# Mutating a nanobody against a cyanobacterial DUF4160 protein

The surface that this nanobody comes to cover is mostly helical, with a little strand and loop at its edges, and it mixes nonpolar side chains with acidic ones. It belongs to a DUF4160 domain-containing protein from Cyanophyceae, and the sequence shown may be just one domain.

Target: MPTILYIRGWRLFFYSNEGTEPIHIHAQKAEKDCKYWLNVASYEIQEAYSYNMSGKDTREVRKIILQNFDDIVEEWERVFGGQ

Starting nanobody (VHH): QVQLVESGGGSVQAGGSLRLSCAASGNTSSILFMGWFRQAPGKEREGVAALLTRWGITYYADSVKGRFTVSLDNAKNTVYLQMNSLKPEDTALYYCAATTKFRRNLALDPDYYKYWGQGTQVTVSA

Predicted starting complex, target first:
Amino acid sequence: MPTILYIRGWRLFFYSNEGTEPIHIHAQKAEKDCKYWLNVASYEIQEAYSYNMSGKDTREVRKIILQNFDDIVEEWERVFGGQ
Amino acid sequence: QVQLVESGGGSVQAGGSLRLSCAASGNTSSILFMGWFRQAPGKEREGVAALLTRWGITYYADSVKGRFTVSLDNAKNTVYLQMNSLKPEDTALYYCAATTKFRRNLALDPDYYKYWGQGTQVTVSA
């Protein structure tokens, strides 16, 4: 699984077998794990799931995802875009 | 690899309409934005309209909002610019352009686009 970003201990990545799903991002830091859907039209994110994450962890990871939204969209399309 | 070919330019009187077409070929699967740009003599190239191809989201310069509509035919890999209520100040060489980059605030910035057509002339007489 290629790492897209590594910021403040958070590894942001895609699984290679999930390219047919709606655009999303996984984030992991130690035992903490989450997945967020990206709404490209509204520039919003929605939690798909989280594991072992505090409220502070959630605020931090959401900030990282939103700050890097455009890069995540670009990389998703590079990896999975192909018509 | 991406080739862009514009068509549909011409001369019309003020108040008239034209429809420009831009056929894309080559490695088009990685394109995120397609857009229309124009350049009048002695002026810088400026963004007119753009479309985020996968999601259908459109962007317009303030000077053309309500008059121009950008659209995409995915089956033909063709983007269109419907230009209504044309004014003499719309006279310019119109270019089709494409990019693989995603920066939402740069949709109408010509420096952000990698692939360019050769242009089609639009002339609007008073």

Both chains are numbered sequentially, without an antibody numbering scheme. On the target, the site comprises helical Val40, Ala41, Phe69, Asp70, Asp71, Val73, Glu74 and Glu77, strand residue Tyr43, and loop residues Ile23 and Gly81.

However believable they look, all structures and binding effects here are computed, not measured. Each mutant is compared with the parent, the best design so far. The first parent has no reliably predicted binding pose.

## p.Leu32Phe/p.Arg103Asn

This mutant is predicted to bind worse. It enlarges a nonpolar side chain in the binder's CDR1 and removes a positive charge from CDR3. Neither it nor the parent docks convincingly, so contacts cannot explain the difference.

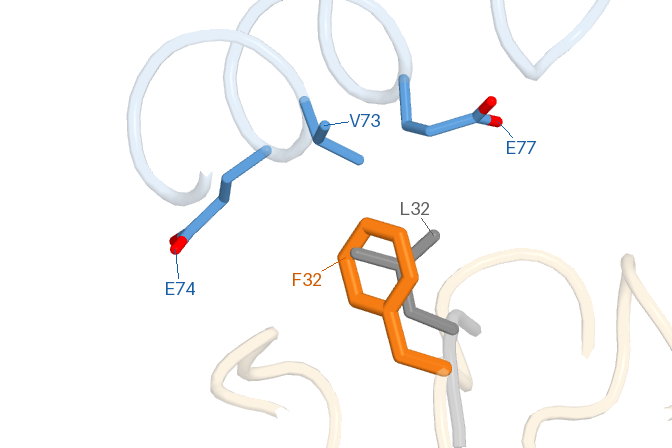
The p.Leu32Phe site near target Val73, Glu74 and Glu77, with the old side chain gray, the new one orange and target residues blue. Dashes in these pictures mark polar contacts in a single prediction; the text follows the consensus of the predictions, so the two can differ.

## p.Phe102Tyr/p.Arg104Phe

The predicted effect of these CDR3 mutations is negative. One adds a hydroxyl to a ring, and the other trades a charge for a ring. The pose stays uncertain, leaving no structural explanation, and the starting design remains the parent.

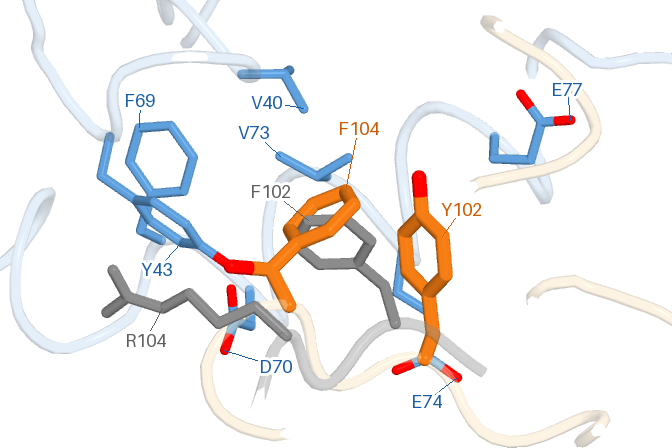
The p.Phe102Tyr/p.Arg104Phe sites with target Val40, Tyr43, Asp70 and Glu74.

## p.Leu52Asp/p.Trp55Tyr

With two changes in CDR2, the mutant comes out ahead in the prediction, and a credible pose appears. Binder Tyr55 rests against target Val40, Val73 and Glu77 and hydrogen-bonds to Glu77, while binder Asp52 makes no lasting contact.

Tyrosine plausibly suits this spot because its ring covers the valines while its hydroxyl can reach a carboxylate. Position 52 could still contribute by shaping the loop. Both mutations are carried forward.

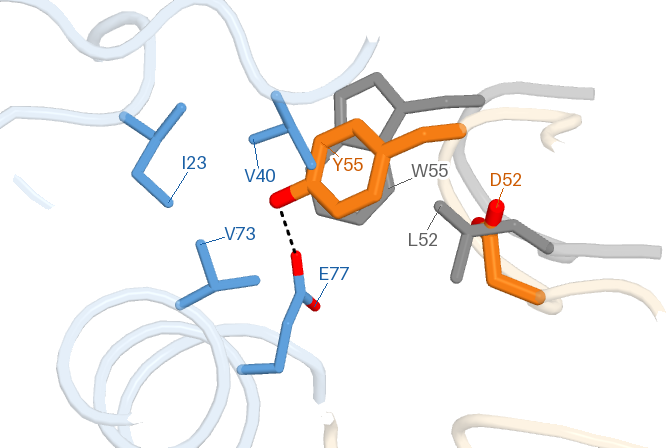
The p.Leu52Asp/p.Trp55Tyr sites with target Ile23, Val40, Val73 and Glu77.

## p.Tyr55Glu/p.Arg104Tyr

This pair is predicted to bind much worse, and the pose becomes unreliable. In the parent, binder Arg104 lies against target Tyr43 and holds Asp70 through a salt bridge and a backbone hydrogen bond. Tyrosine cannot supply that charge, and binder Glu55 would put an acid beside target Glu77. Either change could be responsible.

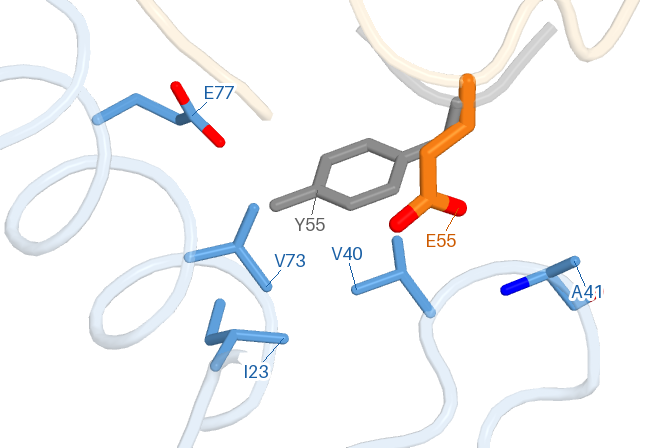
The p.Tyr55Glu change laid onto the parent's pose, near target Val40, Val73 and Glu77.

## p.Tyr55Trp/p.Phe102Val

Here the mutant is far inferior by the score, with no dependable pose. The parent's Phe102 spreads across target Val40, Asp70, Val73 and Glu74, making a backbone hydrogen bond to Glu74. Valine probably covers too little of this patch. Restoring tryptophan at binder position 55 also removes the tyrosine hydroxyl, so the blame cannot be divided.

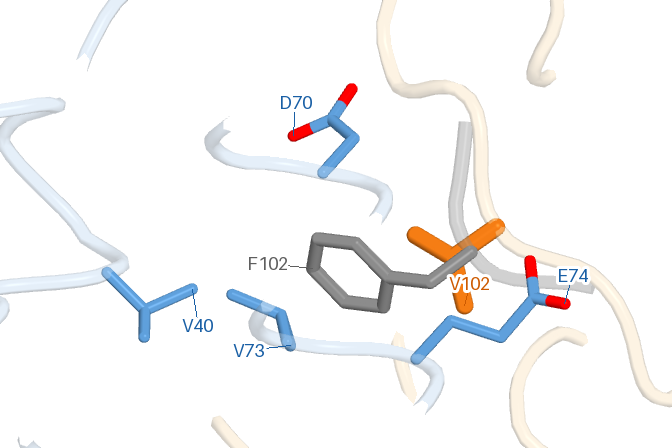
The p.Phe102Val change on the parent's pose, with target Val40, Asp70, Val73 and Glu74.

## p.Thr100Asn/p.Phe102His

This CDR3 mutant underperforms in silico and cannot be placed with confidence. Binder Thr100 only grazes target Glu74 in the parent, so the larger loss of contact is likely at 102. Histidine keeps a flat ring there, but a smaller, more polar one that may suit the target's valines less well.

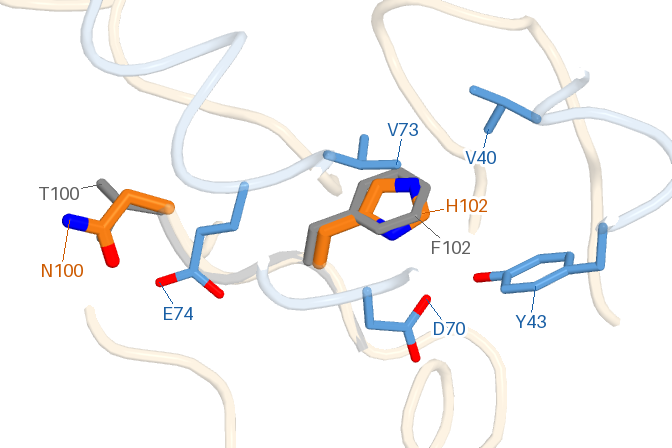
The p.Thr100Asn/p.Phe102His sites with target Val40, Asp70, Val73 and Glu74.

## p.Phe102Ile/p.Asn105Val

The predicted effect is strongly negative, and the docking is again uncertain. Binder Asn105 has no stable target contact to lose, although it may support CDR3. Isoleucine keeps position 102 hydrophobic, which hints that phenylalanine's size and flat shape also matter.

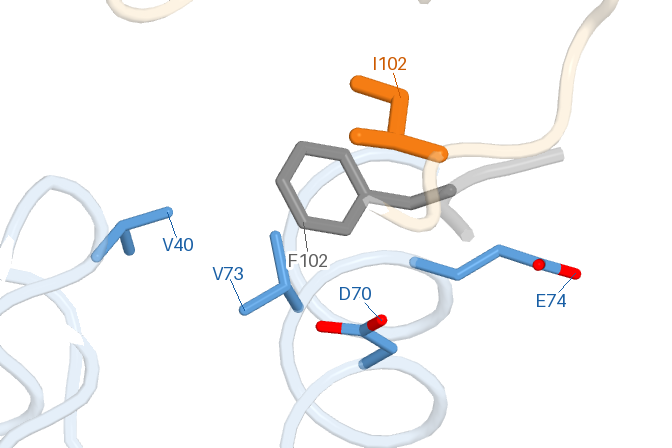
The p.Phe102Ile change on the parent's pose, with target Val40, Asp70, Val73 and Glu74.

## p.Ser30Val/p.Tyr55Asn

This mutant falls far behind in the prediction and has no settled pose. The parent's Ser30, in CDR1, does not engage the target steadily. Asparagine at 55 can donate a hydrogen bond, but probably cannot both cover the target's valines and reach Glu77.

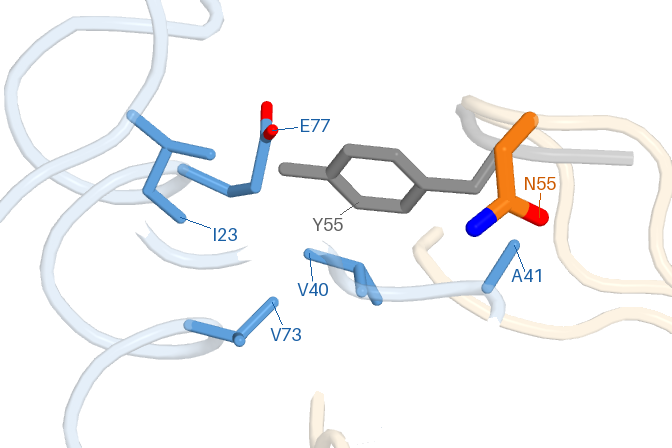
The p.Tyr55Asn change on the parent's pose, near target Val40, Val73 and Glu77.

## p.Phe102His/p.Arg104Tyr

Combined, these substitutions are predicted to bind much worse, with no trustworthy pose. They remove the binder's phenyl ring from the nonpolar patch and its salt bridge to target Asp70. Each has appeared in another losing pair, but neither is tested alone.

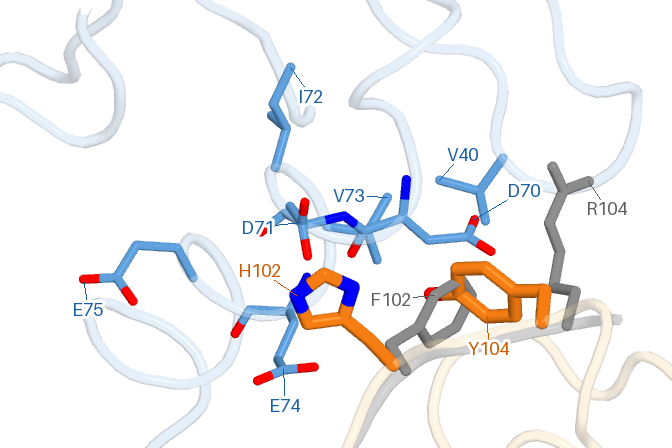
The p.Phe102His/p.Arg104Tyr changes on the parent's pose, with target Val40, Asp70, Val73 and Glu74.

## p.Tyr55Ser/p.Ile57Glu

This CDR2 mutant underperforms badly in silico, and its position on the target is unresolved. In the parent, binder Ile57 sits against target Val40 and Ala41. Glutamate would bring a charge to that nonpolar spot, while serine at 55 keeps a hydroxyl but lacks tyrosine's ring and reach.

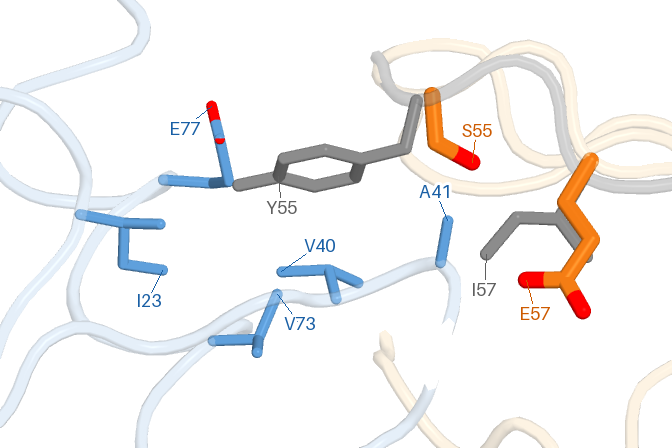
The p.Tyr55Ser/p.Ile57Glu changes on the parent's pose, with target Val40, Ala41, Val73 and Glu77.

## p.Ile57Met/p.Phe102Asn

By the score this mutant is greatly inferior, and no clear pose emerges. Methionine preserves the nonpolar character that binder Ile57 offers target Val40 and Ala41. The small, polar Asn102 is therefore the likelier cause, though a cost at 57 cannot be excluded.

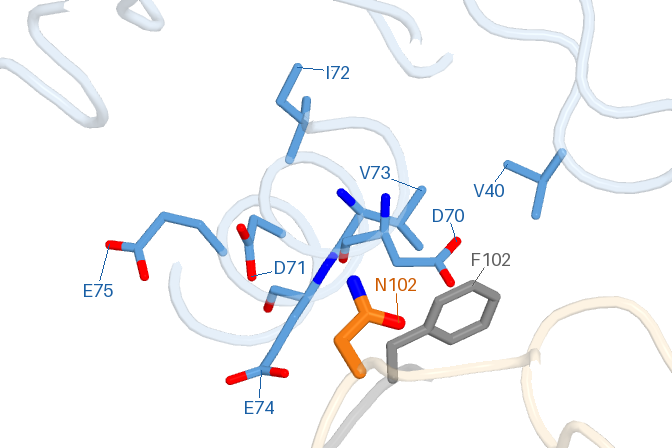
The p.Phe102Asn change on the parent's pose, with target Val40, Asp70, Val73 and Glu74.

## p.Ser29Gly/p.Arg103Tyr

The prediction puts this pair far behind, without a firm pose. Binder Ser29 merely brushes target Gly82 in the parent, whereas Arg103 forms salt bridges with both Asp71 and Glu74. A neutral tyrosine cannot replace them, and glycine may also loosen CDR1.

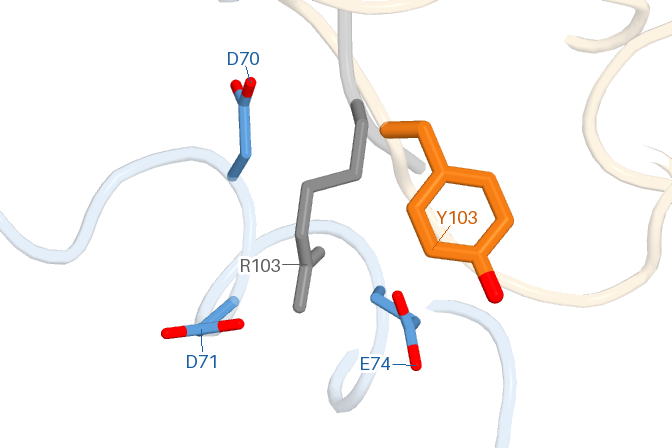
The p.Arg103Tyr change on the parent's pose, with target Asp70, Asp71 and Glu74.

## p.Phe102Lys/p.Arg104Leu

This mutant is predicted to bind far worse and loses the defined pose. CDR3 keeps its net charge, but lysine now occupies the position facing target Val40 and Val73, while leucine cannot pair with Asp70. Where the charge sits appears to matter.

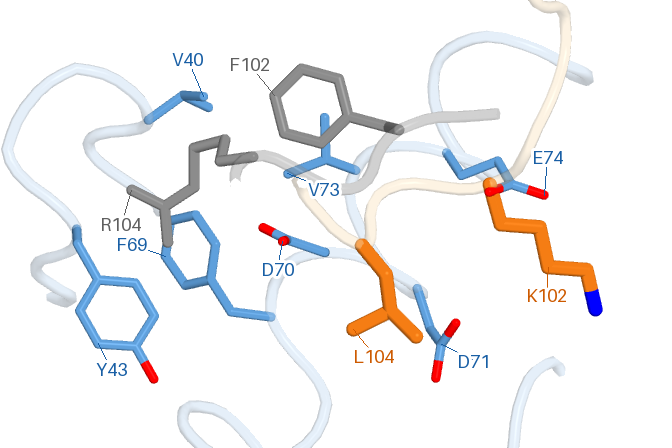
The p.Phe102Lys/p.Arg104Leu changes on the parent's pose, with target Val40, Tyr43, Asp70 and Val73.

## p.Asp52Ala/p.Lys101Arg

In silico, this mutant outperforms the parent by a wide margin. Binder Lys101 only skims target Glu74, but Arg101 forms a salt bridge with it, perhaps helped by its broad guanidinium group. Elsewhere, binder Arg54 gains packing against target Gly81 and a hydrogen bond to its backbone, and Arg104 now packs against Asp70.

Neither aspartate nor alanine at binder position 52 contacts the target steadily, yet removing a negative charge may help against an acidic surface. The two effects cannot be separated, and both mutations enter the new parent.

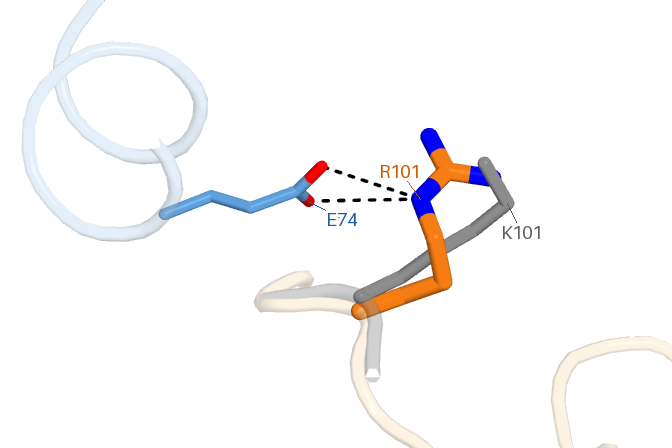
The p.Lys101Arg site with target Glu74.

## p.Thr28Asn/p.Ser30Arg

The predicted effect of these CDR1 mutations is about neutral. Binder position 28 stays out of steady contact. Unlike the serine it replaces, Arg30 leans on target Arg78 and hydrogen-bonds to its backbone. Repulsion between the arginines might offset that gain, and the parent is unchanged.

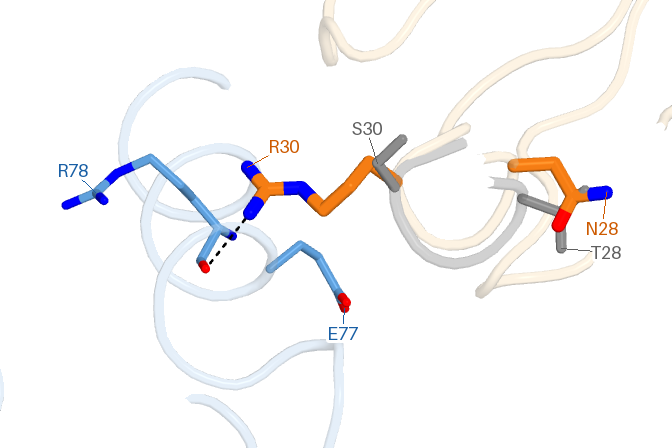
The p.Thr28Asn/p.Ser30Arg sites with target Glu77 and Arg78.

## p.Thr100Ser/p.Tyr112Phe

These conservative CDR3 mutations give a mutant that is superior by the score. Binder Ser100 grazes target Glu74 just as threonine does, and neither ring at 112 makes a stable target contact. Binder Arg104 gains packing against target Phe69, possibly through a small loop adjustment, but the mutated residues' own contacts do not explain the improvement. Both mutations are kept.

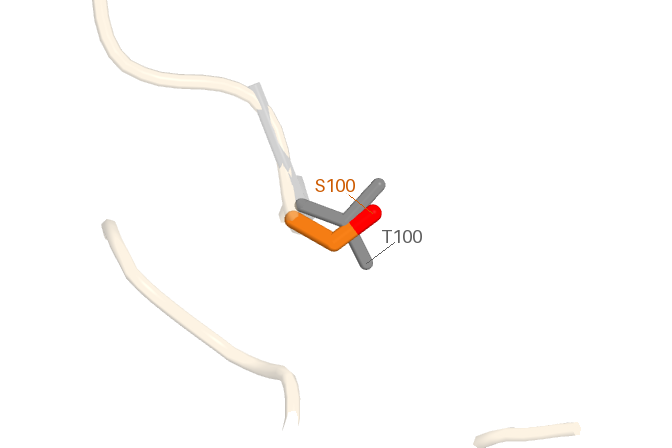
The p.Thr100Ser site, with no target residue close enough to be drawn.

## The resulting design and what the target favors

The last mutant is the best overall. It carries p.Leu52Ala/p.Trp55Tyr/p.Thr100Ser/p.Lys101Arg/p.Tyr112Phe, has a confidently modelled interface, and is predicted to bind far better than the start.

Final nanobody: QVQLVESGGGSVQAGGSLRLSCAASGNTSSILFMGWFRQAPGKEREGVAALATRYGITYYADSVKGRFTVSLDNAKNTVYLQMNSLKPEDTALYYCAATSRFRRNLALDPDFYKYWGQGTQVTVSA

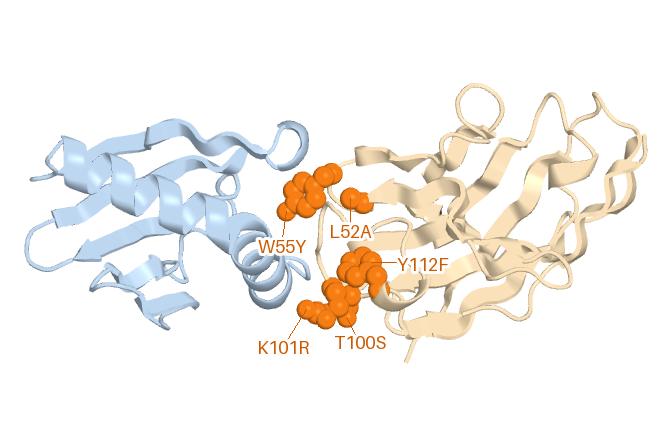
The whole complex, with the target pale blue, the binder pale orange and side chains that differ from the start as orange spheres.

The predictions favor aromatic rings over the target's nonpolar patch and arginines beside its acids. Binder Phe102 and Tyr55 share target Val40 and Val73, with Tyr55 also hydrogen-bonding to Glu77, while nonpolar Ile57 covers Val40 and Ala41. Binder Arg103 pairs with target Asp71 and Glu74, and Arg104 pairs with Asp70 while lying against Tyr43 and Phe69.

At the rim, binder Leu32 and Arg54 meet target Glu77, and Arg54 also holds the Gly81 backbone. Binder Ala52 and Arg101 arrive together with the largest predicted gain, although the Arg101 salt bridge is not among the final model's main contacts.

Because every mutant changes two residues, the preference at any one position is an inference. Within that limit, the predictions argue against replacing the binder's Phe102 or Tyr55, even with another ring, against removing the charge at 103 or 104, and against placing acids at 55 or 57.